The target is a cell surface protein from Lactococcus garvieae.

Target sequence: MKKVAKFMMLGTVLGGVALQAVSASAESQVGTAKVTYNANIIPPAPDEDSDFAVLIPSGYALSDEISKVDGEVKMVDANDFSKDYAKTAKIDVKVASTNGFKFLNNHGEYKLVDDSDANVSTFEMKAGSTSKKVNAKLTKKADNNKADFDTLNFSYVIK

Starting binder: SIYLPKIEPGKVLQAEIEDNVYQLFLYYLKKKQKYGFWDVENNKVKYFDTEKELKEKIEELLQ

Modelled complex:
Amino acid sequence: MKKVAKFMMLGTVLGGVALQAVSASAESQVGTAKVTYNANIIPPAPDEDSDFAVLIPSGYALSDEISKVDGEVKMVDANDFSKDYAKTAKIDVKVASTNGFKFLNNHGEYKLVDDSDANVSTFEMKAGSTSKKVNAKLTKKADNNKADFDTLNFSYVIK
Amino acid sequence: SIYLPKIEPGKVLQAEIEDNVYQLFLYYLKKKQKYGFWDVENNKVKYFDTEKELKEKIEELLQ
Repeated sequence: MKKVAKFMMLGTVLGGVALQAVSASAESQVGTAKVTYNANIIPPAPDEDSDFAVLIPSGYALSDEISKVDGEVKMVDANDFSKDYAKTAKIDVKVASTNGFKFLNNHGEYKLVDDSDANVSTFEMKAGSTSKKVNAKLTKKADNNKADFDTLNFSYVIK
Repeated sequence: SIYLPKIEPGKVLQAEIEDNVYQLFLYYLKKKQKYGFWDVENNKVKYFDTEKELKEKIEELLQ
């Protein structure tokens, strides 16, 4: 059986770079859902002698019925992504939205929160603080019931 | 003989094989001059010195 690879180029990492999350959006008119395993990453900084990578959510699927979706940002060892980062680098991570935390056409709105329901936009990561909850929470229902999207950009600065 | 798109420093190339059963993330570290390869399902990170070595690894997975 012939195997075929499909390639998709994702965004740039350092210096205010946009990453495009790969999301599994439901086709609203078909009633079919595909269950996939999806990961996402900001790789080690290409112009630095960096020893970490940042794992980010691949997407958030919100609806009127599922109005909060958990997510996590993790700082990991550049040579083994199952290991929490344990060396000396410190970063400030920023999460921004392309469309101001609003869906493009259905006018639904959301925000990002931690597990204490506090707003999340910028946070430090370092050894001992290698996991941050970044949950998406619907704050305004869509006005036209069409499936839609926004795009989050995760970036960091090395301190 | 696969066609591998150019991997710009600071960007990630995602590869899906067998209808999303197997995911790879590929990137290039300009300062280290290495190609990163993350095999998500096996949780394996590898670095190759050349694009040729990276292509050979991917072709091995396509067999």

All structures here are modeled, and every effect on binding is a prediction rather than a measurement.

## Positions 12, 13 and 19

Is V12A/L13K/D19E bad news for the binder?

Prediction: Yes, it is expected to bind worse than the starting design.

The binder's loop residue V12 rests against target L10, I41 and P43, and L13, in its first strand, against target F7, M8 and M9. D19 only grazes the target. The candidate has no reliable pose, plausibly because it shrinks one hydrophobic side chain and swaps another for a charge. Like every candidate that fails to improve on the best design so far, it is dropped.

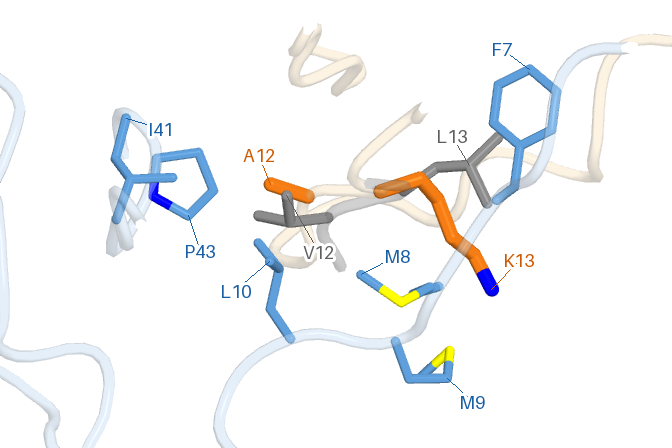
V12A and L13K by target F7, M9, L10 and I41, with old side chains gray, new ones orange and target residues blue. Throughout, dashed lines are the polar contacts of just the one model drawn; the text counts only contacts that most of the models share.

## Positions 7, 10 and 17

Is I7A/G10A/I17Q better, worse or a tie?

Prediction: Worse.

Binder loop residues I7 and G10 hardly reach the target, while I17, in the first strand, leans on target K3 and A5. Polar glutamine may suit that spot poorly, but the model cannot place this candidate confidently, and any of the mutations could be responsible.

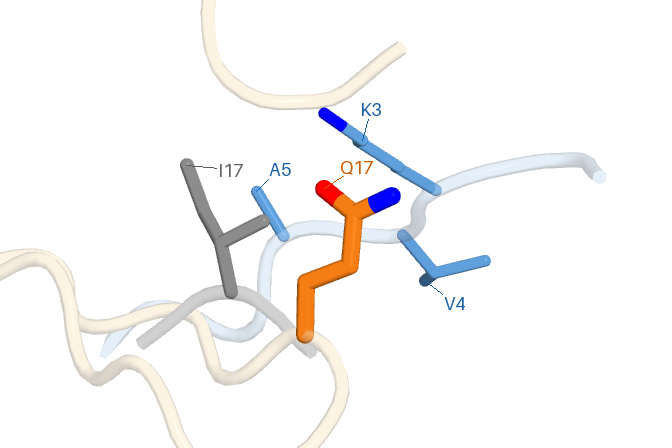
I17Q laid onto the earlier pose, beside target K3, V4 and A5.

## Position 4

How does L4F change binding?

Prediction: It leaves binding about as it is.

Leucine and phenylalanine both lie against target F7 from this binder loop. An aromatic ring seems to add little, so L4 stays.

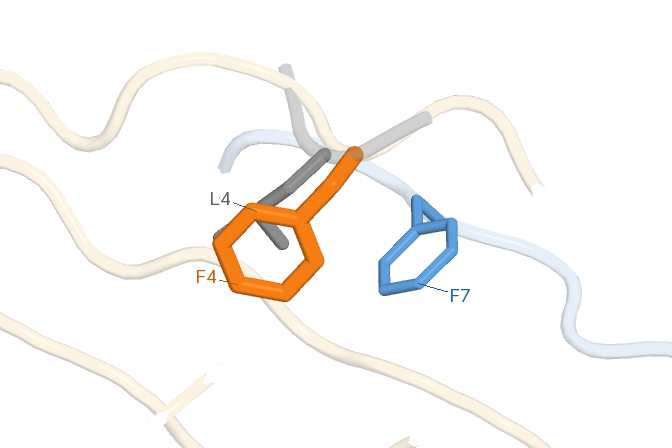
L4F next to target F7.

## Positions 23, 27 and 47

Does Q23L/Y27M/Y47I spell trouble?

Prediction: Yes, modeled binding gets worse.

In the binder's second strand, Q23 hydrogen-bonds to target N38 and Y27 covers target P43 and P44. In its fourth strand, Y47 hydrogen-bonds to the backbone of target A78. None of the new side chains can make such bonds, which may be why no dependable pose emerges.

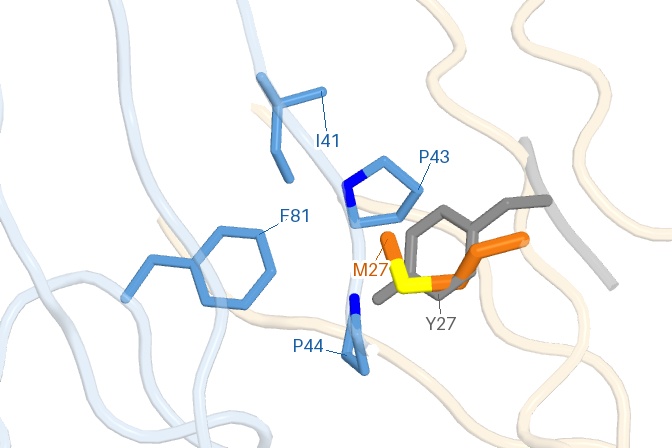
Y27M overlaid on the earlier pose, near target I41, P43, P44 and F81.

## Position 15

Better, worse or a tie: where does A15L land?

Prediction: Better.

From the binder's first strand, alanine touches target F7, while leucine reaches both F7 and A5. The larger hydrophobic side chain probably fills spare room between them. Some contacts slip elsewhere, including binder I17 with target A5, yet this becomes the best design so far, and A15L is carried forward.

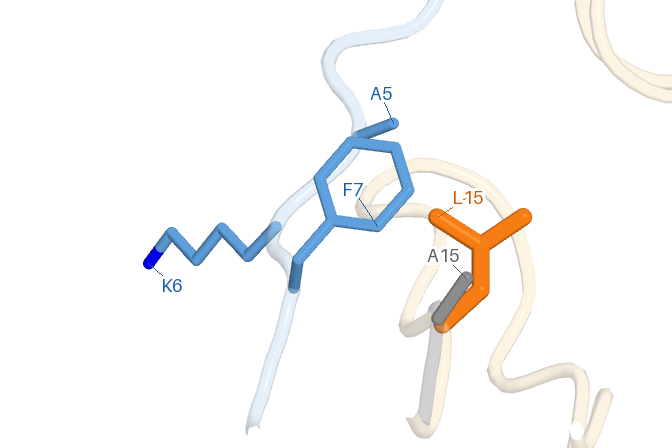
A15L alongside target A5, K6 and F7.

## Position 47

What does Y47F do to binding?

Prediction: It erodes binding badly.

The mutation removes only a hydroxyl from the binder's fourth strand, and the model no longer settles on a pose. That hydroxyl's hydrogen bond to the backbone of target A78 looks like an anchor. Isoleucine, tried here earlier, cannot supply it either.

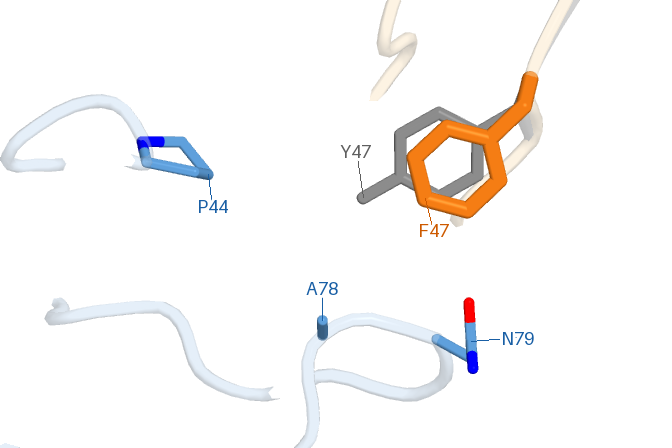
Y47F near target P44, A78 and N79.

## Positions 2, 27 and 56

Is I2M/Y27R/E56D a setback?

Prediction: No, expected binding improves greatly.

Near the binder's N-terminus, M2 settles against target F7, which isoleucine only brushed. In the second strand, R27 gives up tyrosine's contact with target P43 but keeps P44, and hydrogen-bonds to target S50 and the backbones of S50 and F52. Helix position 56 has no lasting target contact either way.

Binder Q23 also gains hydrogen bonds to target N40 and the I41 backbone, while binder K30 loses its backbone bond to target P46. The credit cannot be divided from this candidate alone. All three mutations join the best design so far.

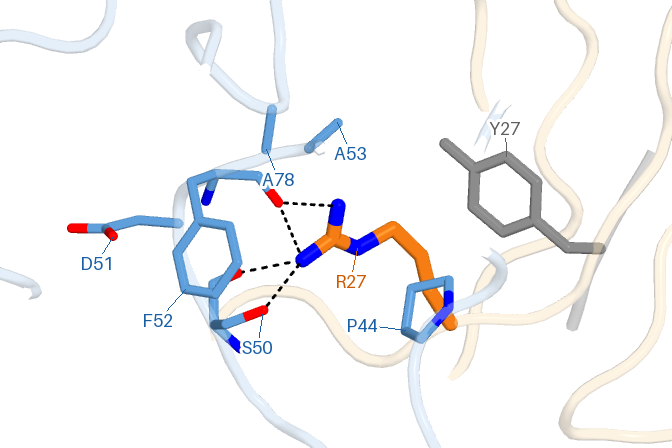
Y27R among target P44, S50, D51 and F52, with the old binder laid onto the new pose.

## Positions 16, 31 and 38

Would you tag E16V/K31H/W38I better, worse or a tie?

Prediction: Worse, by a wide margin.

Binder W38, in the third strand, spans target A39, N40, I41, L55 and F81. Isoleucine keeps only I41 and F81, so it likely leaves this largely hydrophobic patch underfilled. The loop mutation K31H also loses a hydrogen bond to target D49, while V16 preserves the first strand's backbone pairing with target K6.

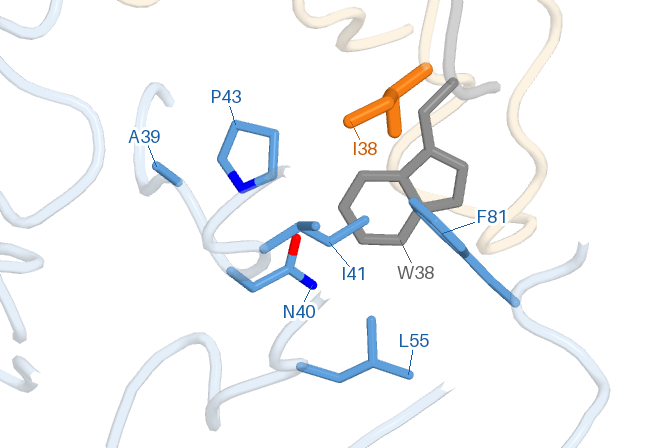
W38I facing target A39, N40, I41, L55 and F81.

## Position 17

What is the effect of I17A?

Prediction: It weakens binding sharply.

Binder I17 lies against target K3, a contact alanine cannot hold. Farther away, binder Q23 loses its hydrogen bond to the target I41 backbone, and a new salt bridge from binder E18 to target K3 does not compensate. Together with the earlier glutamine, this suggests the first strand needs hydrophobic bulk here.

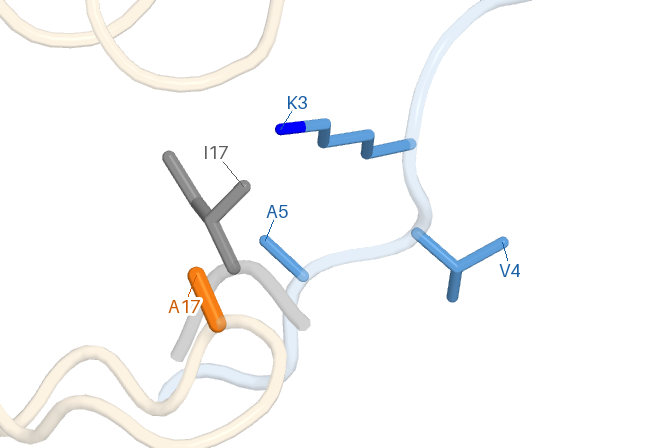
I17A beside target K3, V4 and A5.

## Position 11

Is K11R bad news for binding?

Prediction: No, it is neither good nor bad.

In this binder loop, arginine keeps the positive charge and the contact with target M9. It also touches target G11 and hydrogen-bonds to the backbones of L10 and G11. The extra contacts bring no clear predicted gain, so K11 stays.

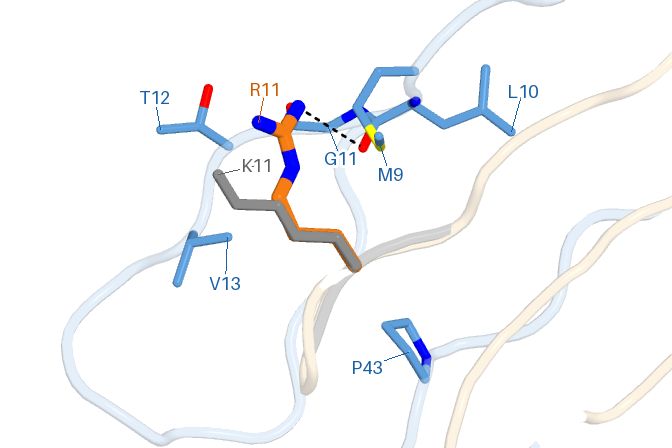
K11R near target M9, L10 and G11.

## Positions 9, 13 and 43

Does P9K/L13G/N43F come out better, worse or tied?

Prediction: Far worse.

Binder F43, in the fourth strand, adds target Y37, L55 and S82 to asparagine's contact with F81, and K9 still meets target P46. But glycine at binder position 13 all but abandons target F7 and M9, and binder M2 loses F7 too. Lost packing and a more flexible backbone may outweigh whatever the new ring offers.

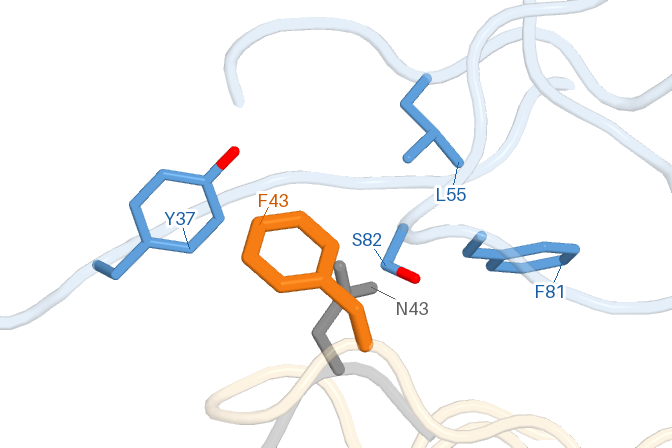
N43F among target Y37, L55, F81 and S82.

## Position 27

How does R27Q affect binding?

Prediction: It erodes binding.

From the binder's second strand, glutamine keeps the contact with target P44 and the hydrogen bonds to S50 and F52, so the contacts do not explain the drop. Charge might: only arginine, of the residues tried here, is positive, and the neighboring target loop carries acidic D47, E48, D49 and D51.

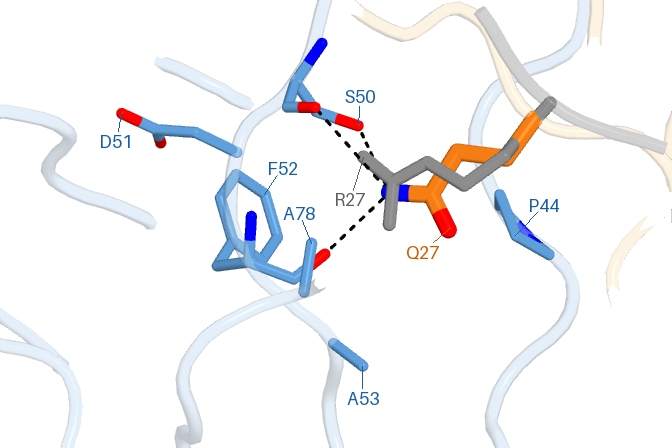
R27Q by target P44, S50, D51 and F52.

## Position 4 again

Does L4S hurt the binder?

Prediction: Yes, it is expected to bind worse.

Small, polar serine lets go of target F7, and nearby binder M2 does the same. Since phenylalanine was tolerated, this loop position seems to need a sizable hydrophobic side chain, with some freedom in its shape.

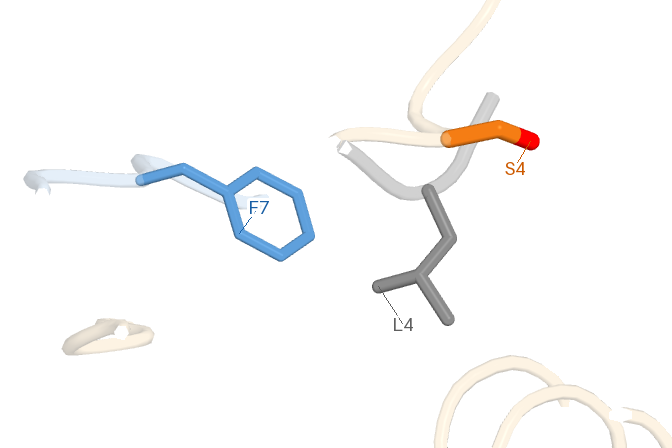
L4S next to target F7.

## Position 3

Better, worse or a tie for Y3F?

Prediction: A tie.

This binder loop residue only skims target F7, with or without its hydroxyl. Unlike at binder Y47, the group has no hydrogen bond to the target to lose. Y3 is kept.

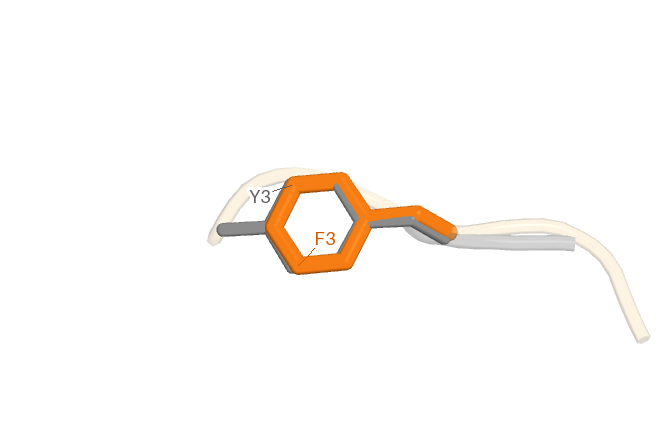
Y3F, with no target residue close enough to be drawn.

## Positions 25, 28 and 41

What happens to binding with F25Y/Y28Q/E41A?

Prediction: It falls steeply.

In the binder's second strand, Y25 keeps target I41 and adds P44, while Q28 trades tyrosine's contacts with target D47 and D49 for P46. Binder loop position 41 stays marginal. Binder R27 and K30 also lose hydrogen bonds to target S50, F52 and D49, so a loosened hold on the acidic loop is a likely cause.

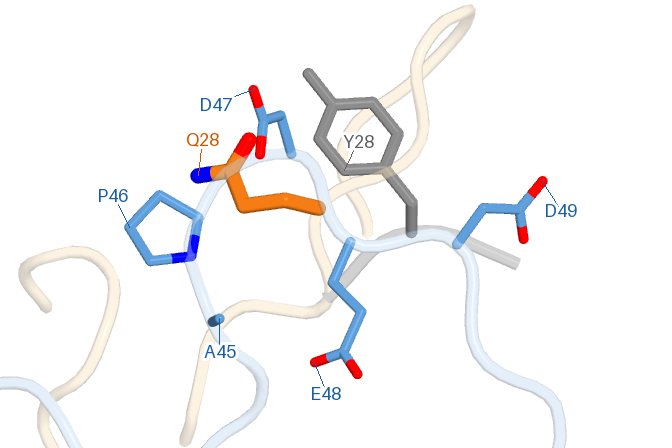
Y28Q along target P46, D47, E48 and D49.

## Positions 5, 11 and 62

Is P5M/K11Y/L62T bad news?

Prediction: Yes, modeled binding is much worse.

Binder loop residues P5 and K11 rest on target F7 and M9. Binder L62, near the end of the helix, covers target K3, V4 and A5, and threonine is shorter and more polar. The mutations all disturb contacts with the target's N-terminal stretch, but without a trustworthy pose none can be singled out.

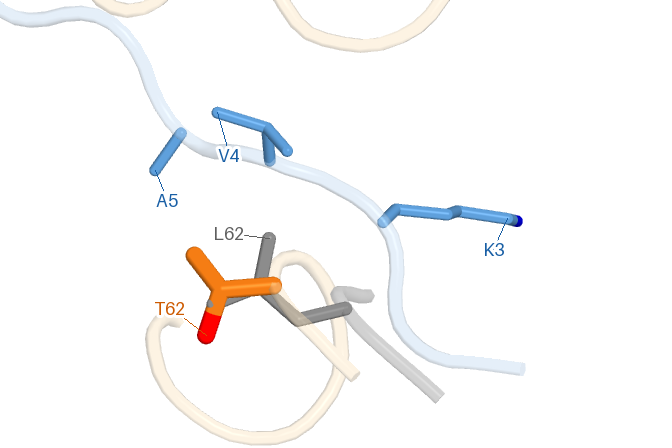
L62T placed on the earlier pose, by target K3, V4 and A5.

## Position 9

Which tag fits P9I: better, worse or tie?

Prediction: Worse, and markedly so.

Isoleucine touches target P46 just as proline does, so the contacts offer no explanation. Proline may hold this binder loop in shape, which would also fit the poor showing of the candidate containing P9K.

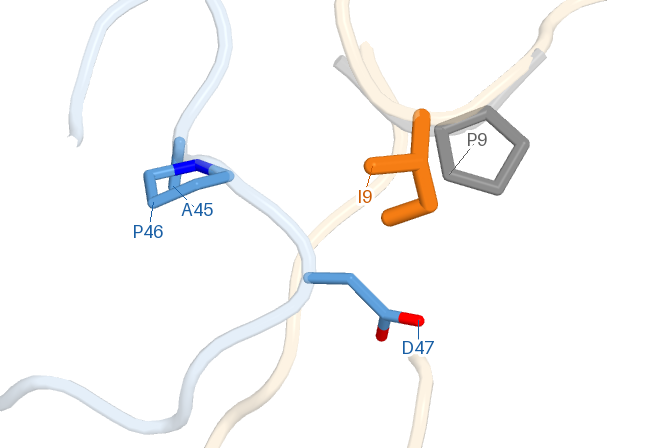
P9I beside target A45, P46 and D47.

## Positions 2, 29 and 40

How does M2L/L29F/V40M change binding?

Prediction: It erodes binding severely.

Binder L2 still meets target F7. F29, in the binder's second strand, now presses on target A78, and M40, in a binder loop, on target Y37 and A39, where the old residues made only glancing contact. The added contacts do not account for the loss, though the larger side chains may crowd the interface.

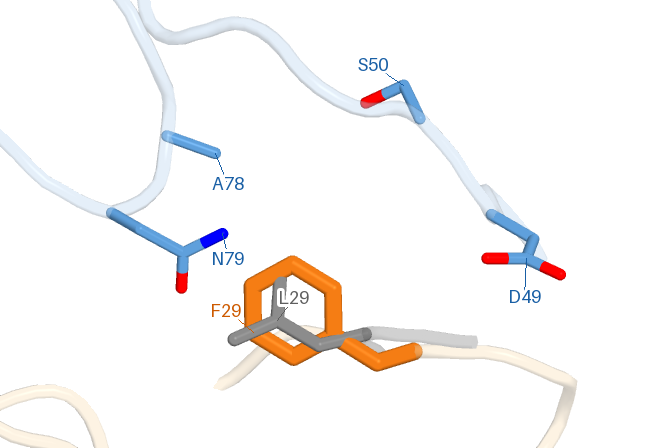
L29F near target D49, S50, A78 and N79.

## What this target wants

The best design overall carries I2M/A15L/Y27R/E56D. It is predicted to bind far better than the starting design, with a confidently modeled interface.

Final binder: SMYLPKIEPGKVLQLEIEDNVYQLFLRYLKKKQKYGFWDVENNKVKYFDTEKELKDKIEELLQ

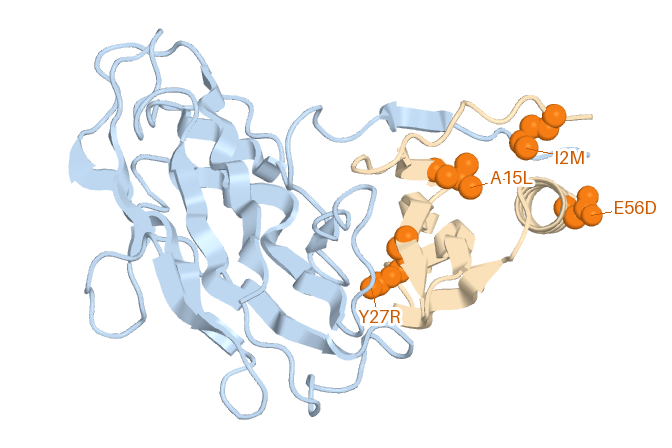
The final complex, with the target pale blue, the binder pale orange and side chains that differ from the start as orange spheres.

The predictions favor a binder whose first strand and adjoining loop pair with the backbone of target K6, M8 and L10, backed by hydrophobic side chains. Binder M2, L4, P5, L13 and L15 gather around target F7, while I17 and L62 meet target K3. Single mutations support leucine at 15, isoleucine at 17, and leucine or phenylalanine at 4. Binder V12 and W38 cover the patch around target I41, though they were changed only in combination.

Near the target's acidic loop, the predictions favor arginine at binder position 27, probably for its charge as well as its hydrogen bonds, and proline at 9 against target P46. They also favor tyrosine at 47, with its hydroxyl reaching the backbone of target A78.

They argue against shrinking the hydrophobic anchors, replacing that proline, or removing the charge at 27 or the hydroxyl at 47. Extra contacts alone are a poor guide, since several candidates gain them with no improvement in predicted binding.